Reading minibinder mutations against a SnoaL-like protein

The target is a SnoaL-like domain-containing protein from Actinomycetes. Its site combines aromatic and aliphatic side chains from helices and strands, a loop rich in glycine and proline, and several charged residues.

Target sequence: MSENKRTVERYLDGFRKNDHAQILSCLTDDITWTVYGAFKLSGKQAYDEAIDGPGFIQPPTLDLVRMVEQDDVIMAELTGEARRTDGSVMRMSMAEVFVMRGGLIAERRAWVIELKENDHR

Starting minibinder, 73 residues: GSYFFGYIFARLVRNSDPDADIYVRIFYFADGSTATLILTRDPDEPNIFEVVMKWYDKDGNLTKTKVFEFEVL

Predicted complex (target, then binder):
């Protein structure tokens, strides 16, 4: 498995553990994070602040379905779920592009679709 | 789960009054603690928001504050 894929796996593991140091260690200082149709942010400081959103009561599940790599670009297919504070479960299907630089994530670009009851697979 | 938090914030703006300069949401946890999310539109860059998140324990004491900016797409 490539160094870049190991970095992305370590990064995802950080979210499962809510480990800010582990997550940030996988990123370049000038990291950009885009969720298309939703938001964009830049820099490790904004990233660190942003990863503690209050709408959920525990770390998410994140299932890495597959990764494919060409040059310094990884495309990852993920599913995940998170429990909201009202007890409801948010289920997501995600496609993510990671642009790597020096073994670290320099760009994260994501397409995130919340699954409805009949969309879960 | 912080992996998905930005999605919630952007949906709050996207699904509310698009002309509002401030968006507020309060989260109530089973243990009696709360969190307040306040999004304030930048007066000079209308797609940029300052995000202030504050957590309070069951007795109302502030326990954590996070501040950052994002751009709504």
């Amino acid at each position: 498995m490539s160094e870049n894929k190991r970095t992305v796996e370590r990064y995802l593991d950080g979210f499962r553990k809510n480990d800010h140091a582990q997550i940030l260690s996988c990123l370049t200082d000038d990291i950009t994070w885009t969720v298309y149709g939703a938001f964009k942010l830049s820099g490790k400081q904004a990233y660190d602040e942003a990863i503690d959103g209050p709408g959920f009561i525990q770390p998410p599940t994140l299932d890495l379905v597959r990764m494919v790599e060409q040059d310094d670009v990884i495309m990852a297919e993920l599913t995940g779920e998170a429990r909201r504070t009202d007890g409801s479960v948010m289920r997501m299907s995600m496609a993510e592009v990671f642009v790597m630089r020096g073994g670290l994530i320099a760009e994260r670009r994501a397409w995130v679709i919340e699954l409805k009851e009949n969309d879960h697979r | 789960g912080s992996y998905f938090f930005g999605y919630i914030f952007a949906r709050l703006v996207r699904n509310s009054d698009p002309d509002a300069d401030i968006y507020v949401r309060i989260f109530y946890f089973a243990d009696g603690s709360t969190a307040t999310l306040i999004l304030t539109r930048d007066p000079d860059e209308p797609n940029i928001f300052e995000v202030v998140m504050k957590w309070y324990d069951k007795d109302g004491n502030l326990t954590k504050t996070k501040v950052f900016e994002f751009e709504v797409l």

All structures and binding effects here are predicted by computer, not measured in a laboratory. Each variant mutates the running best binder, initially the starting design, and is compared with it.

1. Q: What does p.Phe5Thr do in the binder's helix? A: By the model, binding is about as likely, so the start stays. Phenylalanine touches target Ala50 and Gly53, while threonine keeps only Gly53. The large ring appears dispensable.

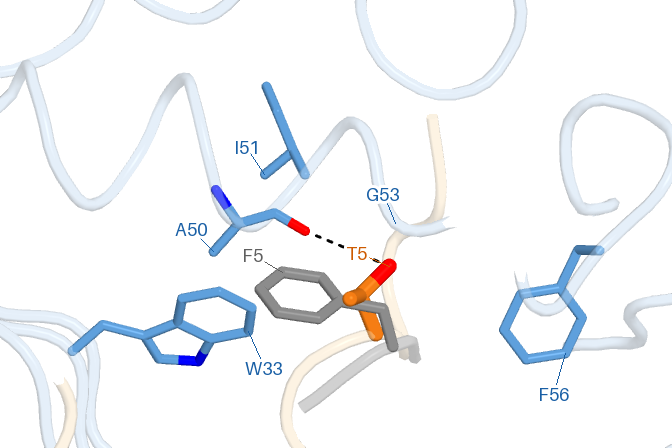
p.Phe5Thr, with the old side chain gray, the new one orange, and target residues including Ala50 and Gly53 blue. The close-ups each come from a single predicted structure, whose polar contacts are dashed; the text follows the consensus of the predictions, so the two can differ.

2. Q: How does p.Phe29Tyr fare in the first strand? A: The variant is predicted more likely to bind and becomes the running best. Both rings rest against target Thr85, but tyrosine also reaches Ile57 and hydrogen-bonds to the Gly55 backbone. Its hydroxyl plausibly adds a polar anchor without sacrificing packing.

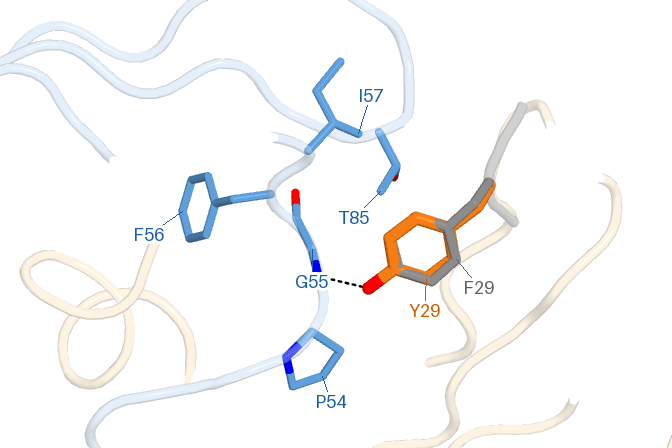
p.Phe29Tyr beside target Gly55, Ile57 and Thr85.

3. Q: What follows from p.Ser2Arg in the opening loop with p.Val72Trp in the fourth strand? A: The modelled chance of binding hardly moves, and neither is kept. Arginine loses serine's hydrogen bond to the target's Ile51 backbone and only grazes the nearby loop. Tryptophan, like valine, merely brushes target Ala38.

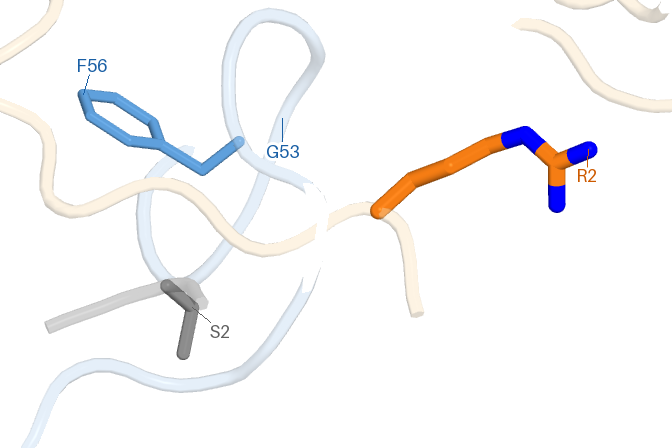
p.Ser2Arg near target Gly53 and Phe56, with the old binder overlaid on the new pose.

4. Q: What about p.Ser2Pro alone? A: It is about as likely to bind, by the model, and serine stays. Proline gives up the hydrogen bond to target Ile51 but nestles against Phe15, Trp33, Tyr47 and Ile51. Nonpolar packing may offset the lost bond.

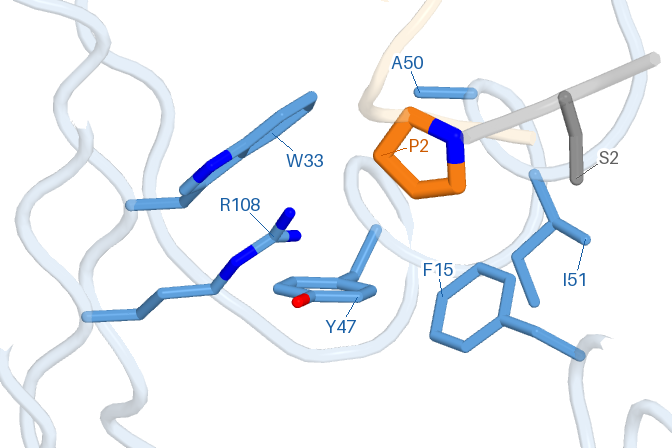
p.Ser2Pro among target Phe15, Trp33, Tyr47 and Ile51, with the old binder overlaid on the new pose.

5. Q: How do p.Ile8Glu and p.Arg11His act together in the helix? A: The model finds binding similarly likely, so both are dropped. Glutamate keeps isoleucine's contact with target Phe56 and adds a salt bridge to Arg84, while histidine loses arginine's bridge to target Glu114. The charge pairs may roughly cancel.

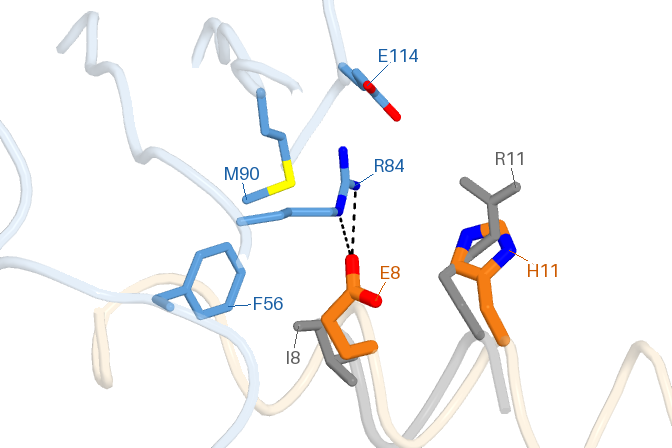
p.Ile8Glu and p.Arg11His with target Phe56, Arg84 and Glu114.

6. Q: What happens with p.Phe5Met in the helix and p.Phe70Ile in the fourth strand? A: Binding becomes more likely in the model, and both enter the running best. Methionine preserves contacts with target Gly53 and Pro54. Isoleucine retains target Phe39 and adds Leu41, perhaps because its branched shape suits this strand surface. Neither mutation can be credited alone.

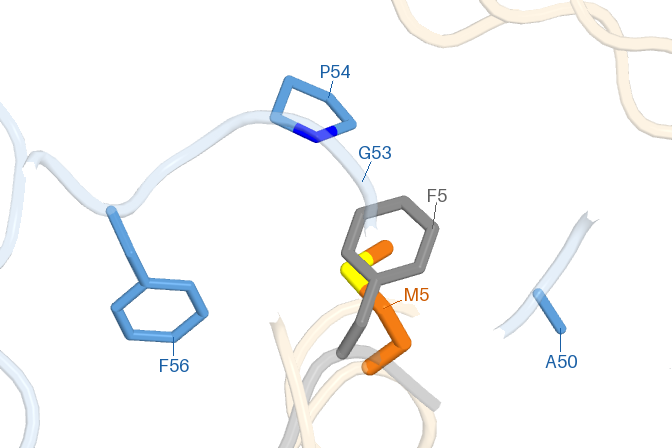
p.Phe5Met beside target Gly53 and Pro54.

7. Q: Where does p.Met5Thr, in the helix, leave the design? A: It remains about as likely to bind, by the model, and methionine stays. Threonine trades contact with target Pro54 for a hydrogen bond to the Gly53 backbone. Since threonine matches both phenylalanine and methionine, size seems to matter little here.

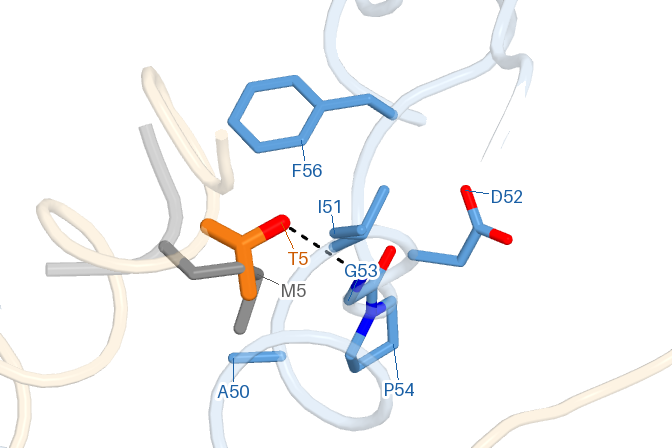
p.Met5Thr near target Gly53, Pro54 and Phe56.

8. Q: What comes of p.Phe4Asn in the opening loop with p.Trp55Phe in the third strand? A: The predicted likelihood of binding holds steady, and neither is kept. Binder Phe4 fills a hydrophobic pocket including target Phe56, Pro60, Met90, Met92 and Met94, whereas asparagine retains only Phe56. Binder position 55 keeps target Pro54 but loses Gly53. The contacts do not explain why these losses cost so little.

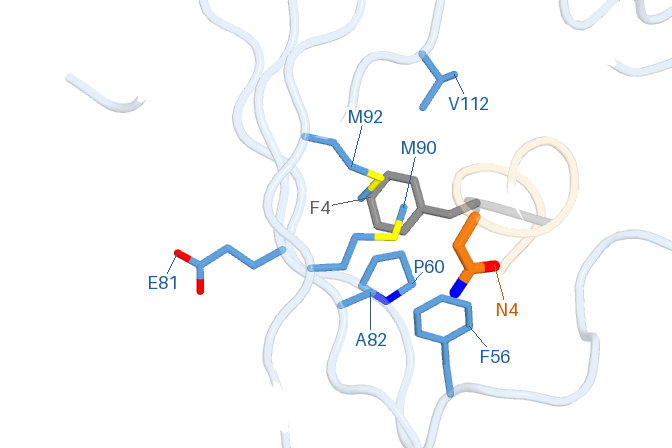
p.Phe4Asn with target Phe56, Pro60, Met90 and Met92.

9. Q: How does the helix mutation p.Ala10Trp fare? A: The model rates it no more or less likely to bind, so alanine stays. Both residues touch target Ala38. Tryptophan gains a hydrogen bond to the target's Gly37 backbone as binder Arg14 loses one, possibly an even exchange.

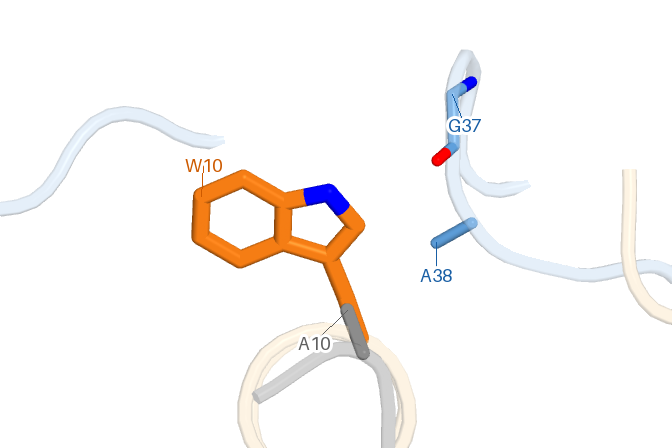
p.Ala10Trp beside target Gly37 and Ala38.

10. Q: What do p.Phe68Trp and p.Glu71Tyr do in the fourth strand? A: This variant is far less likely to bind, by the model, and is discarded. Tryptophan keeps target Glu49 and Ala50 but loses phenylalanine's contacts with Leu41 and Ala46. Tyrosine preserves the backbone hydrogen bond with target Lys40 and adds packing there, while binder Phe9 loses target Phe39. The bulkier tryptophan may fit poorly, though the two effects are not separated.

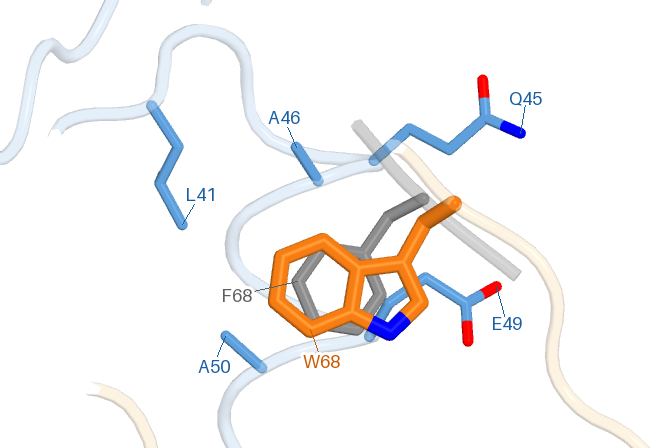
p.Phe68Trp with target Leu41, Ala46, Glu49 and Ala50.

11. Q: What results from p.Met5Pro with p.Ala10Ser in the helix? A: Predicted binding becomes far less likely, and neither is kept. Methionine touches target Gly53 and Pro54, and alanine touches Ala38, but the variant cannot be placed reliably, so its contacts are unknown. Proline's constrained backbone or serine's weaker helix preference could be responsible.

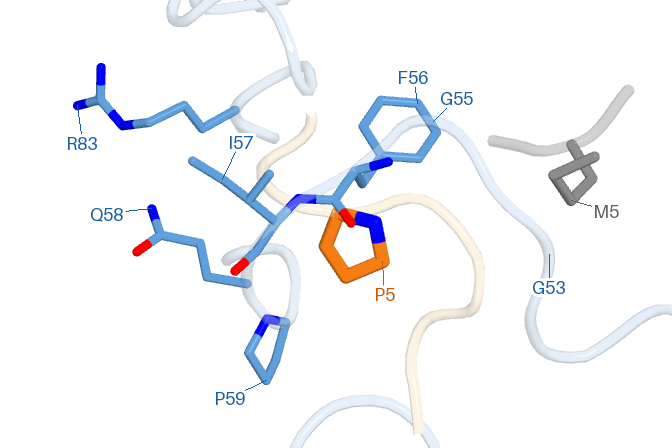
p.Met5Pro near target Gly53, Gly55 and Phe56, with the variant overlaid on the earlier pose.

12. Q: What does p.Lys66Arg do in the fourth strand? A: Binding is about equally likely in the model, and lysine stays. Arginine loses lysine's hydrogen bonds to the backbone of target Glu49 and Asp52 but keeps the Asp52 salt bridge. Either positive side chain seems to suit this acidic patch.

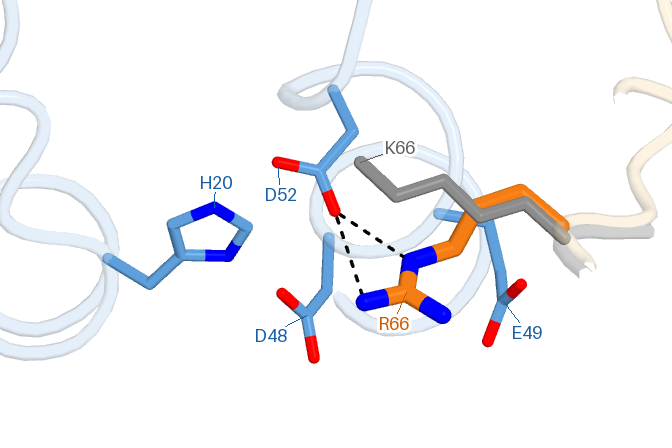
p.Lys66Arg beside target Glu49 and Asp52.

13. Q: How does p.Phe4Ile fare in the opening loop? A: The computed chance of binding is essentially unchanged, so phenylalanine stays. Isoleucine holds target Phe56, Met90 and Met92 but loses Pro60, Gly80, Ala82 and Met94. As with asparagine, filling the whole pocket appears optional.

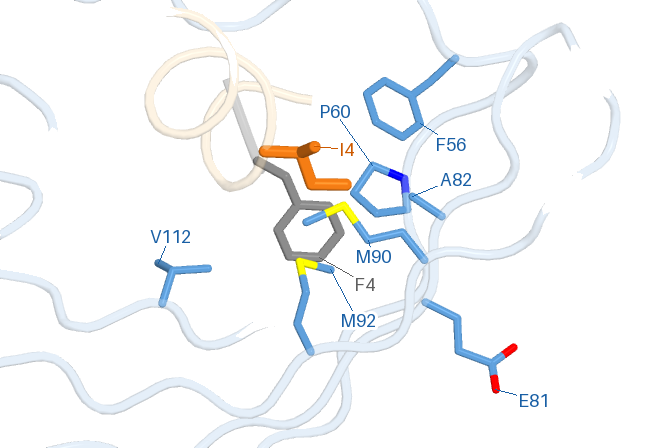
p.Phe4Ile among target Phe56, Met90 and Met92.

14. Q: What follows from p.Phe9Leu in the helix? A: By the model, the variant is far more likely to bind, and it becomes the running best. Both side chains contact target Phe39. Elsewhere, binder Tyr7 gains target Val112, and the backbones of binder Tyr28 and Val67 hydrogen-bond to target Thr85 and Glu49, respectively, although some contacts, including those with target Gly37 and Ala38 from the helix, disappear. The smaller leucine may let the binder settle better, but the contacts alone do not explain so large a gain.

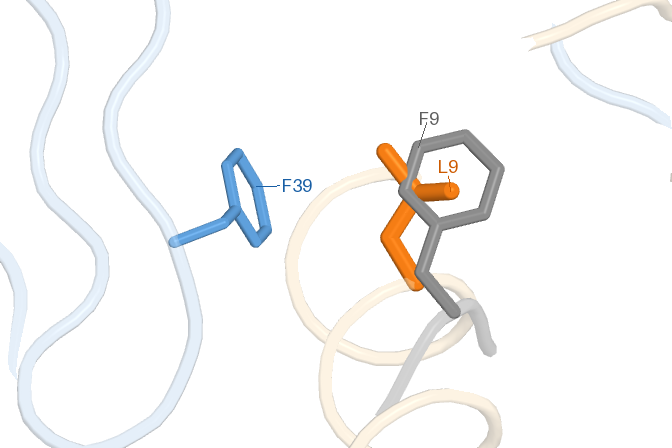
p.Phe9Leu beside target Phe39.

15. Q: What happens with p.Gly1Pro at the chain's start and p.Gly6Ala in the helix? A: The model makes binding far less likely, so both glycines stay. Binder Gly1 hydrogen-bonds through its backbone to target Asn18, and binder Gly6 skims target Trp33, Val35 and Phe39. The variant has no dependable bound arrangement. Alanine's methyl may crowd the target, or proline may disturb the terminus.

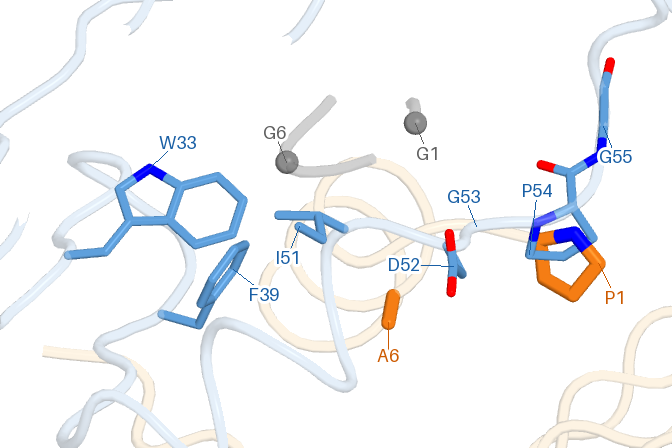
p.Gly1Pro and p.Gly6Ala near target Trp33, Phe39 and Ile51, with the variant overlaid on the earlier pose.

16. Q: What does p.Glu69Asp do in the fourth strand? A: It leaves predicted binding about as likely and is not kept. Both acids only graze target Leu41, so shortening the side chain probably changes little.

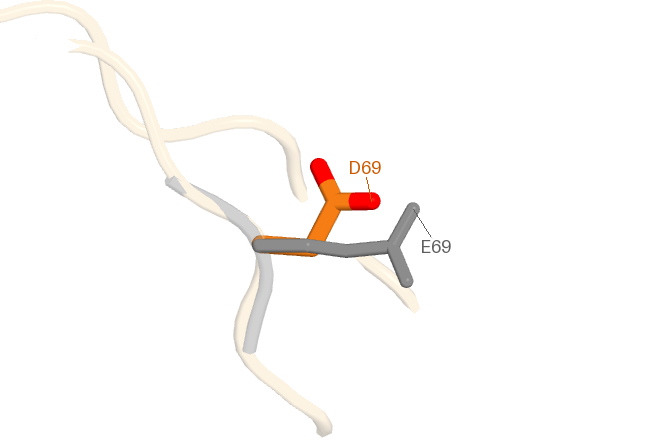
p.Glu69Asp, with no target residue close enough to draw.

The overall best is variant 14, which carries p.Phe5Met, p.Phe9Leu, p.Phe29Tyr and p.Phe70Ile. By the model, it is far more likely to bind than the start, and its interface is predicted with confidence.

Final sequence: GSYFMGYILARLVRNSDPDADIYVRIFYYADGSTATLILTRDPDEPNIFEVVMKWYDKDGNLTKTKVFEIEVL

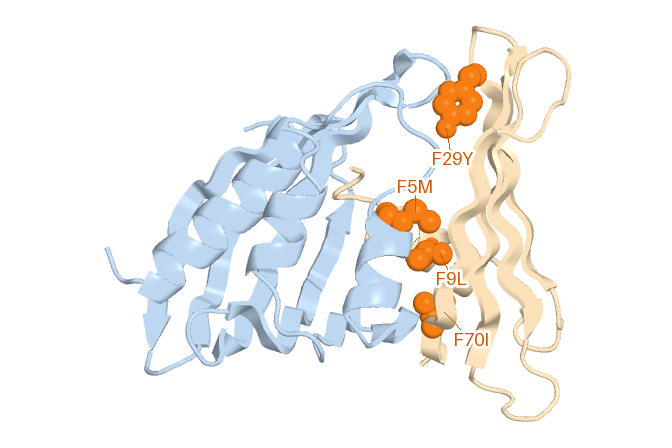
The final complex, with the target pale blue, the binder pale orange, and side chains that differ from the start as orange spheres.

What does this target want from a binder? The predictions favor hydrophobic packing edged with hydrogen bonds. Binder Tyr3, never varied, lies against target Leu12, Phe15, Leu62 and Met94 while bonding to Glu96 and Arg108. Binder Phe4 fills the methionine-rich pocket, though smaller residues are tolerated. The clearest preferences are leucine over phenylalanine at binder position 9, facing target Phe39, and tyrosine at position 29, where a hydroxyl can reach the target's Gly55 backbone.

Along the binder's fourth strand, the favored design places a positive residue at 66 beside target Glu49 and Asp52, phenylalanine at 68 against target Leu41 and Ala46, and isoleucine at 70 against target Phe39 and Leu41. Binder Glu71 and Leu73 pair their backbones with target Lys40 and Ala38. Binder positions 2, 5 and 69 accept some substitutions without predicted benefit. The predictions argue against three combinations, with the blame in each unresolved: p.Phe68Trp with p.Glu71Tyr, p.Met5Pro with p.Ala10Ser, and p.Gly1Pro with p.Gly6Ala.